Client: Which surface does this minibinder cover? The target is a zinc/iron-chelating domain-containing protein from Alphaproteobacteria.

Target: MSNTAELRADCTRCAALCCMAPAFDKSESFAIDKPASTPCPKLSSSGACTIHEKREELGFSGCIVYECLGAGQRVTQEVFEGRSWLEEPALKDRMTRAFLAMRKIHELLAMLAAAEALPLDEEERQRMADLQADLNPPEGWSEEALARAPIEEMTARTNMFLRSLRKHVGAGSAP

Starting binder: MTEKEKLEEDSKELKKLLKKFKKGKKTKKNKVKARLLKDKINKPFLKDAPEAIEAALFMADISEEGLDLID

This is the structural model for those sequences.
Amino acid sequence: MSNTAELRADCTRCAALCCMAPAFDKSESFAIDKPASTPCPKLSSSGACTIHEKREELGFSGCIVYECLGAGQRVTQEVFEGRSWLEEPALKDRMTRAFLAMRKIHELLAMLAAAEALPLDEEERQRMADLQADLNPPEGWSEEALARAPIEEMTARTNMFLRSLRKHVGAGSAP
Amino acid sequence: MTEKEKLEEDSKELKKLLKKFKKGKKTKKNKVKARLLKDKINKPFLKDAPEAIEAALFMADISEEGLDLID
Repeated sequence: MSNTAELRADCTRCAALCCMAPAFDKSESFAIDKPASTPCPKLSSSGACTIHEKREELGFSGCIVYECLGAGQRVTQEVFEGRSWLEEPALKDRMTRAFLAMRKIHELLAMLAAAEALPLDEEERQRMADLQADLNPPEGWSEEALARAPIEEMTARTNMFLRSLRKHVGAGSAP
Repeated sequence: MTEKEKLEEDSKELKKLLKKFKKGKKTKKNKVKARLLKDKINKPFLKDAPEAIEAALFMADISEEGLDLID
């Protein structure tokens, strides 16, 4: 009945996906290069970051800024039913693909959630509801559905809709 | 500095970087910087902050300005 996605990360229910899935480019914000779908060397075998409290000091400030918007626990718990690459390493690439897709979907859902504060008319509310249903289907996301999801099309439709809402925002509010 | 002013500053800097990327001036350092700015602009969504609407509209606008170049 509710079509609301949880957008707050709960890392206690996540298979440490942000420490495995995305690539790091060595820079002022990541002390190492790390390929995508490859566990960070600082990640313990139990899935805990061994430098968590020292990330800024040790050159990993990028990990402090990073935000998955709840994609990590949703992929772990909903898409993979609690399975983890930590115990089944063959899942790494599959969980990476699902995580990256879900993060894009959750970014769009977060943008739409912010727009709910605007005084939308009836047509605009219906268009938002249609987008939200496509991005957060009531049956949930399976791995196969995520792989087939037309994320570029969904992104374009969501952005076009959001741009049409600028009339609800005062002059000088947009960049 | 207010949260609105921080959002405006980060948004302007990201836009400048995207212009450089479209001109072929994408460096590894600037790509990482642009990705971090995007993440900072997304933070208002978690706080139910009044800036969240501004951030959402900004992100929708720059989607046509090369945002895919930071992926």

Consultant: Binder helix 2 mainly follows the target's surface around Asp25, Val65 and Glu67, while helix 3 lies across target helices bearing Met111, Leu118 and Arg163. All structures here are modelled, and every verdict on binding is computed from a prediction model's rating of the interface, not measured.

Client: The first trial is K43E+K47H. Binder Lys43, in helix 2, bonds to the target's Val65 backbone and pairs with Glu67; loop residue Lys47 has no steady partner.

Consultant: The predicted effect is negative. Neither replacement holds a contact, and Glu43 probably repels Glu67. The start remains the parent, the best design so far.

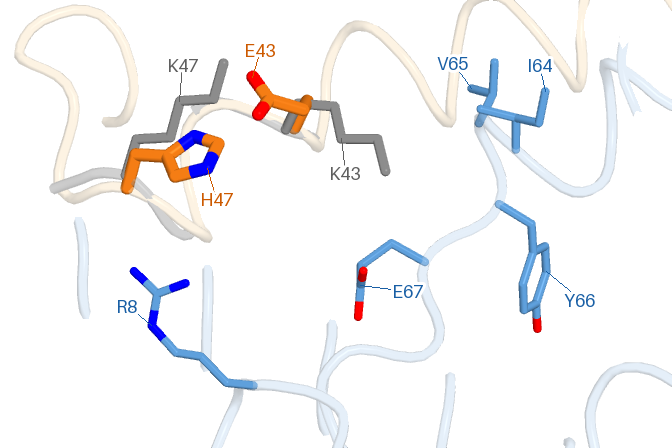
K43E+K47H near target Val65 and Glu67, with old side chains gray, new ones orange and target residues blue. These views use one predicted model apiece and draw its polar contacts as dashes; a bond that most other predictions lack is treated as absent in the text.

Client: And A60Y+D61E, in helix 3? Ala60 rests against target Asn159 and Leu162 and bonds through its backbone to Arg163; Asp61 pairs with Arg166.

Consultant: It is far inferior by the score, and the model cannot place the binder reliably. Tyrosine may overfill alanine's space, though the changes are not separated.

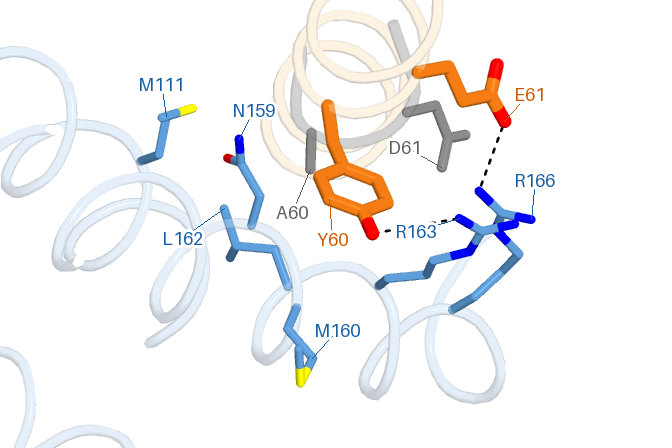
A60Y+D61E with target Asn159, Leu162, Arg163 and Arg166.

Client: What of K15Y+K38A+L46Y? Lys15, in helix 1, is free. In helix 2, Lys38 pairs with target Glu107 near Arg103, and Leu46 meets Leu7 and Arg8.

Consultant: This trial is inferior by the score. Tyr46 trades Arg8 for Glu67 and Leu69, while Ala38 gives up the salt bridge. Either shift could be costly.

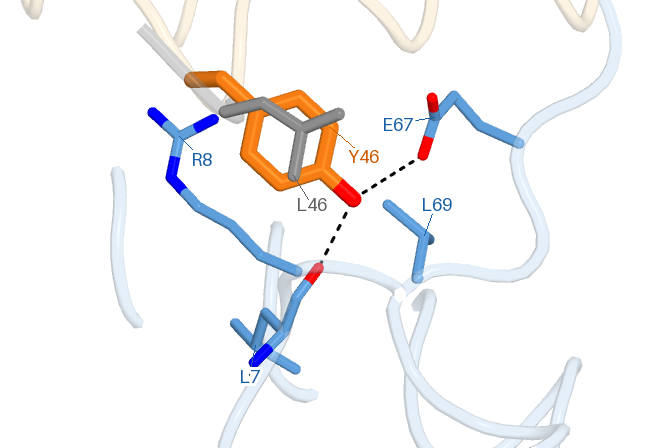
L46Y with target Leu7, Arg8, Glu67 and Leu69.

Client: Next is K31R+D39Q+N42V, all in helix 2. Lys31 pairs with target Asp25, Asp39 touches Val65 and pairs with Arg103, and Asn42 grazes Glu107.

Consultant: The predicted effect is positive, making this the parent. Gln39 lies against Val65 and Tyr66 and bonds to Glu67's backbone; Val42 brushes Arg103, and Arg31 has no steady partner here. Neutral glutamine may suit that loop better than an acid.

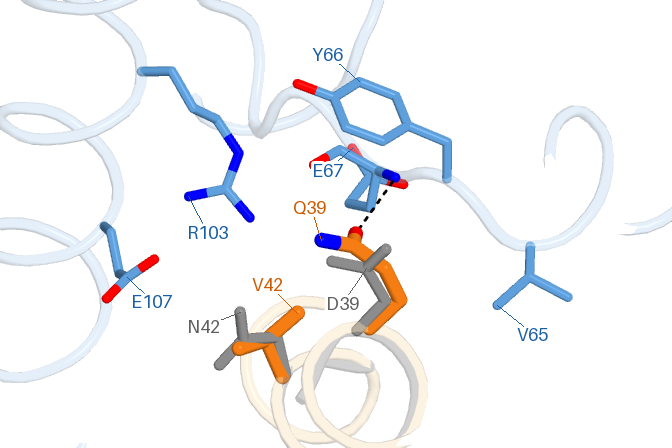
D39Q+N42V with target Val65, Tyr66, Glu67 and Arg103.

Client: How about E54Q+F58D+E64A, in helix 3? Only Glu64 has contacts, now pairing with target Lys104 close to Glu107.

Consultant: Superior by the score, so all three carry forward. Ala64 skims Asn159 and Arg163, Asp58 approaches Arg166, and binder Asp61 gains a salt bridge to Arg163. Relieving repulsion at Glu107 and adding an acid near Arg166 may both help.

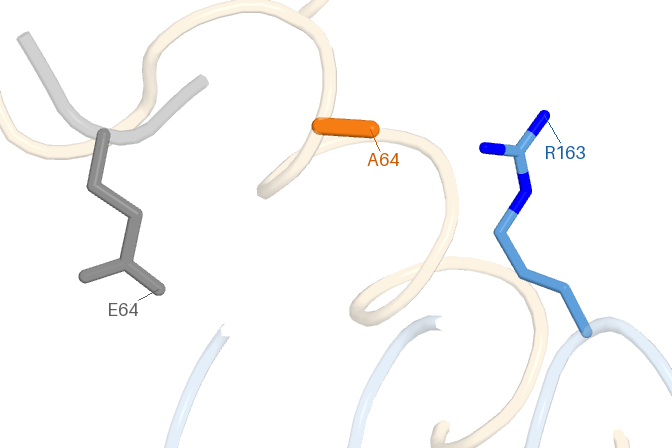
E64A near target Arg163, with the old binder laid onto the new pose.

Client: Then R31H+A52V+I53V? In this parent, Arg31 pairs with target Asp25; in helix 3, Ala52 meets Ala114 and Ile53 meets Leu118.

Consultant: The predicted effect is strongly negative. His31 loses the salt bridge and Val52 only grazes Ala114, while Val53 keeps Leu118. Branched valine may fit poorly where alanine lets the helices sit close.

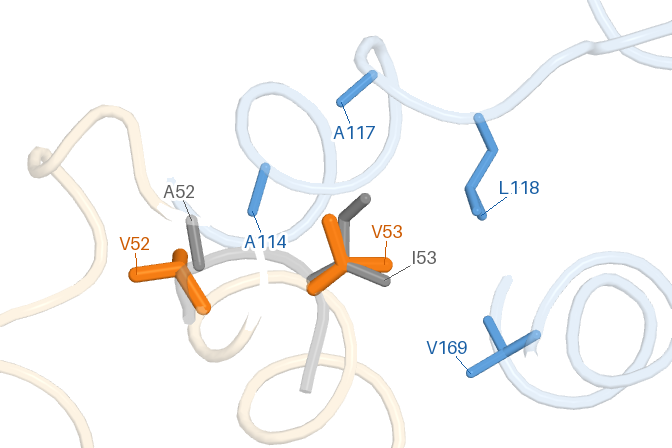
A52V+I53V with target Ala114, Ala117 and Leu118.

Client: And S63A+A64E? Both helix 3 residues lightly touch target Asn159, and Ala64 also skims Arg163.

Consultant: By the score, it is far inferior. Ala63 rests on Asn159, and Glu64 pairs with Arg163 as Asp61 loses that partner. The acids may compete, but the contacts hardly explain so large a drop.

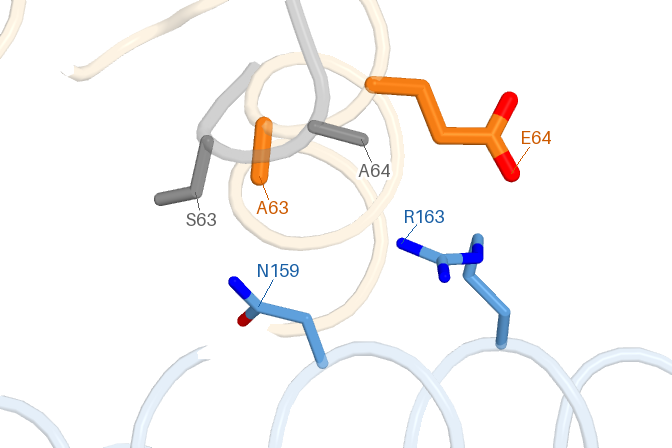
S63A+A64E with target Asn159 and Arg163.

Client: What about L36W+K43Y+I53H? Leu36 and Lys43, in helix 2, lean on target Val65, and Ile53 on Leu118.

Consultant: A large negative effect is predicted. Both aromatics leave Val65, Trp36 grazing Ser29 and Tyr43 meeting Glu67. His53 keeps Leu118, though a polar ring may suit that greasy neighbor poorly.

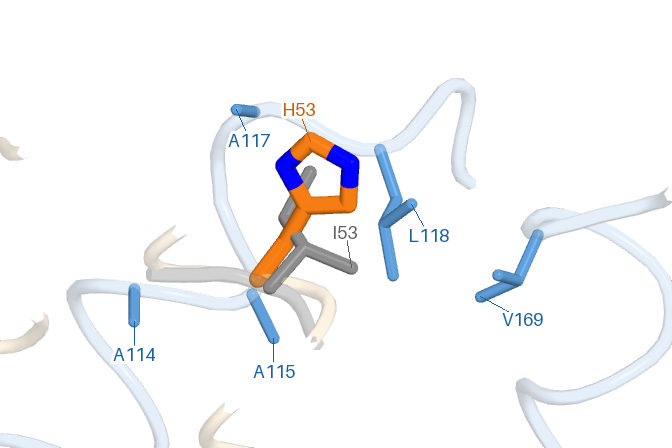
I53H with target Ala114, Leu118 and Val169.

Client: Now V32A+A49P. Val32, in helix 2, contacts target Asp25 and Ser27; Ala49, at the start of helix 3, just reaches Ala117.

Consultant: This is superior by the score and becomes the parent. Ala32 touches more lightly, while Pro49 settles against Ala117. Proline often suits a helix's first turn, so it may add rigidity as well as contact.

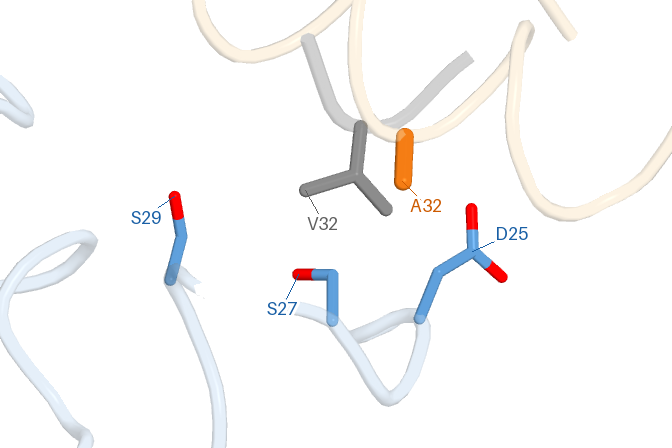
V32A with target Asp25, Ser27 and Ser29.

Client: What does K43R+I53V+D71N do? Lys43 now bonds to the target's Ile64 backbone, Ile53 meets Leu118, and terminal Asp71 is free.

Consultant: The predicted effect is neutral, so the parent stays. Arg43 bonds to the backbones of Ile64 and Val65, and Val53 keeps Leu118. That points to His31 or Val52 for the earlier drop involving I53V.

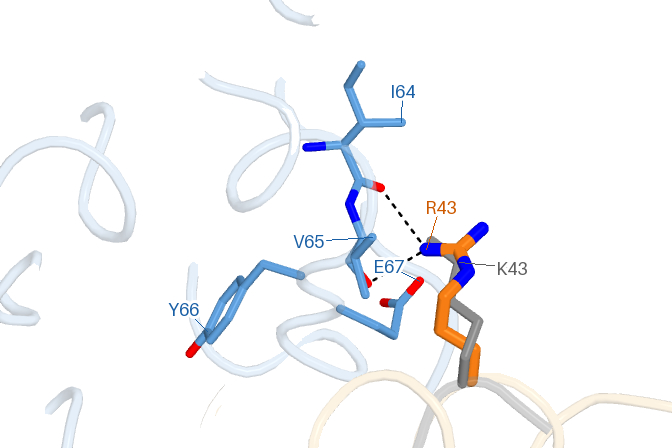
K43R with target Ile64, Val65 and Glu67.

Client: And A32Q+A60S+A64G? Ala32 brushes target Asp25 and Ser27, Ala60 rests on Asn159 and Leu162, and Ala64 skims Arg163.

Consultant: It is level with the parent by the score. Gln32 adds Phe24 and a bond to Asp25's backbone, and small Ser60 keeps alanine's partners. Gly64 touches nothing, and binder Asp58 and Asp61 each lose a salt bridge, so gains and losses may cancel.

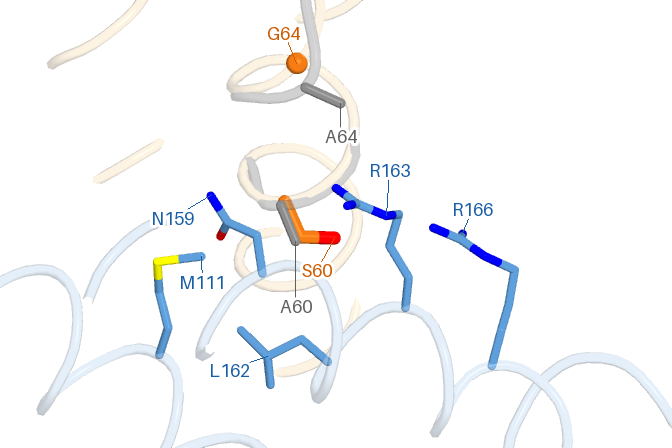
A60S+A64G with target Asn159, Leu162 and Arg163.

Client: Next, S11A+L36I+S63A. Ser11, in helix 1, is free, Leu36 meets target Val65, and Ser63 hydrogen-bonds to Asn159.

Consultant: The score is essentially unchanged. Ile36 shifts to Ser29, and Ala63 touches Asn159 without the bond. That hydroxyl seems dispensable, casting suspicion on Glu64 in S63A+A64E.

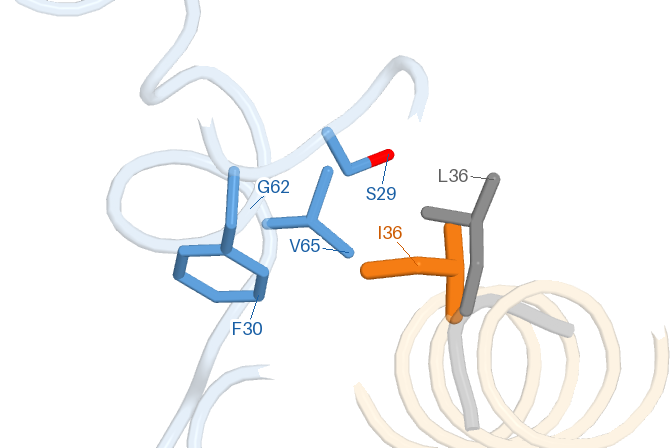
L36I with target Ser29 and Val65.

Client: How does K28Y+L46F+M59K fare? In helix 2, Lys28 touches target Asp25 and pairs with Asp33, and Leu46 nestles among Leu7, Arg8 and Leu69. Met59, in helix 3, lies on Met111.

Consultant: The predicted effect is heavily negative. Tyr28 replaces the salt bridge with hydrogen bonds, and Phe46 adds Glu67 but loses a backbone bond to Arg8. Lys59 pairs with Glu107 while binder Lys38 loses it. A charge against oily Met111 may be costly, but no change is isolated.

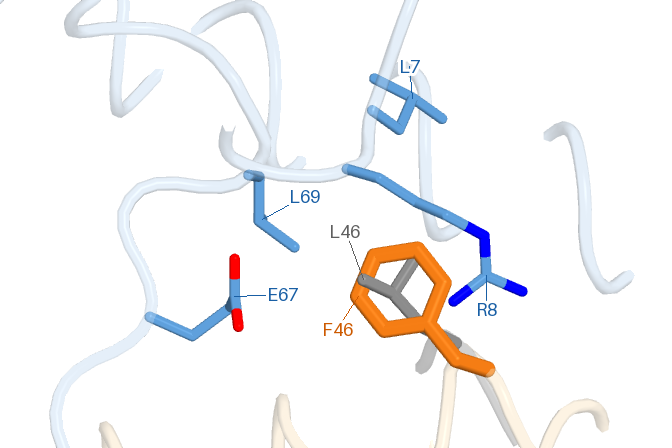
L46F with target Leu7, Arg8, Glu67 and Leu69.

Client: And A32I+Q39N+V42T, in helix 2? Ala32 brushes target Asp25 and Ser27, Gln39 now meets Tyr66 and bonds to Arg103, and Val42 touches Leu69.

Consultant: No real effect is predicted. Ile32 fits more closely, and Thr42, shaped like valine, keeps Leu69. Shorter Asn39 loses Arg103, perhaps offset by binder Lys43 pairing with Glu67.

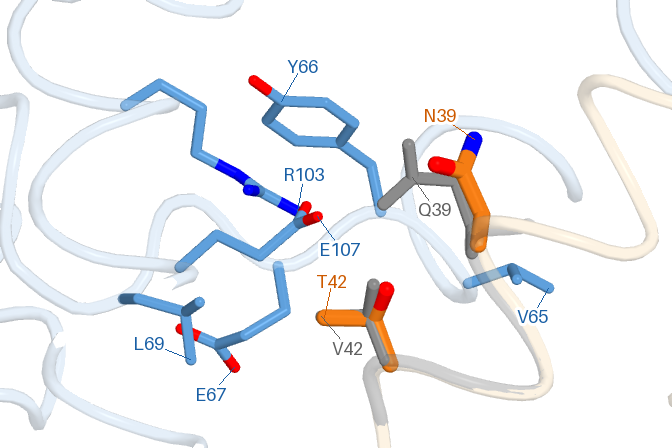
Q39N+V42T with target Tyr66, Leu69 and Arg103.

Client: What about K4M+D48E? Neither Lys4, in helix 1, nor loop residue Asp48 has a steady target partner.

Consultant: It ties with the parent by the score. The replacements make no lasting contacts either, which probably explains the tie.

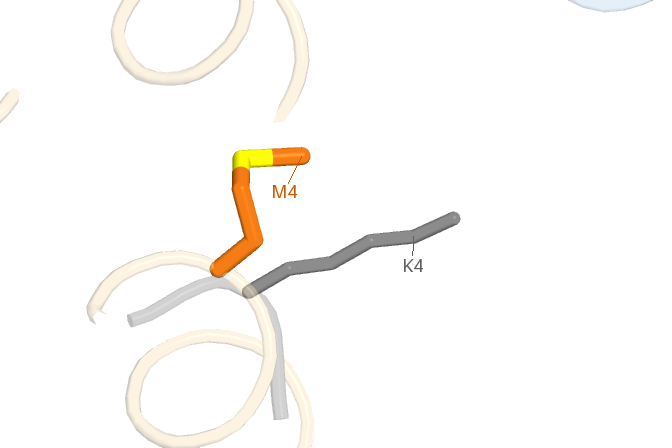
K4M, with no target residue close enough to draw.

Client: Then L46I+A60V+A64V? Leu46 sits among target Leu7, Arg8 and Leu69, Ala60 on Asn159 and Leu162, and Ala64 beside Arg163.

Consultant: The predicted effect is negligible. Ile46 swaps its partners for Glu67, Val60 adds Arg163, and Val64 still only skims it. Modest aliphatic side chains apparently fit all three sites.

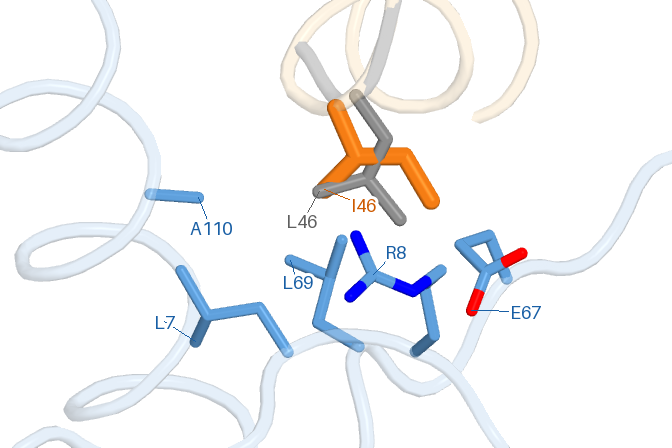
L46I with target Leu7, Arg8, Glu67 and Leu69.

Client: And K15L+K43R? Lys15 is free, and Lys43 bonds to the target's Ile64 backbone.

Consultant: The score is much the same. Leu15 stays clear of the target, and Arg43 again adds Val65. Either long, positive side chain seems able to serve this loop.

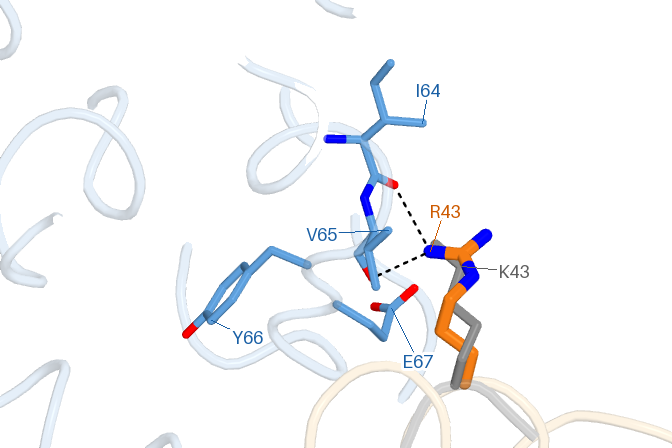
K43R beside target Ile64, Val65 and Tyr66.

Client: Which design is best overall?

Consultant: The one carrying K31R+V32A+D39Q+N42V+A49P+E54Q+F58D+E64A. It is far superior to the start by the score, with a confidently predicted interface.

Final binder: MTEKEKLEEDSKELKKLLKKFKKGKKTKKNRAKARLLKQKIVKPFLKDPPEAIQAALDMADISAEGLDLID

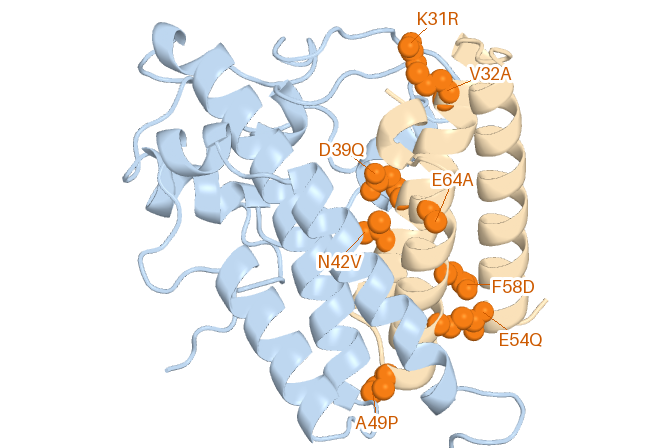
The final complex, target pale blue and binder pale orange, with side chains that differ from the start as orange spheres.

Client: So what does this target want?

Consultant: On binder helix 2, the predictions favor positive Lys28, Arg31 and Arg35 facing target Asp25 and Asp33, Lys38 facing Glu107, and lysine or arginine at 43 for the backbone around Ile64. A neutral amide suits 39, valine or threonine 42, and an aliphatic side chain 46.

In the middle, binder Phe45, Ala56 and Met59 cover target Met111. Along helix 3, the predictions favor proline at 49, isoleucine or valine at 53 against Leu118, Leu57 against Leu162, small residues at 60, 63 and 64, and aspartates at 58 and 61 facing Arg163 and Arg166.

They argue against glutamate at 43 or 64, aromatics at 36, 43, 46 or 60, valine at 52 and lysine at 59. Those warnings are inferences, since every change came with others.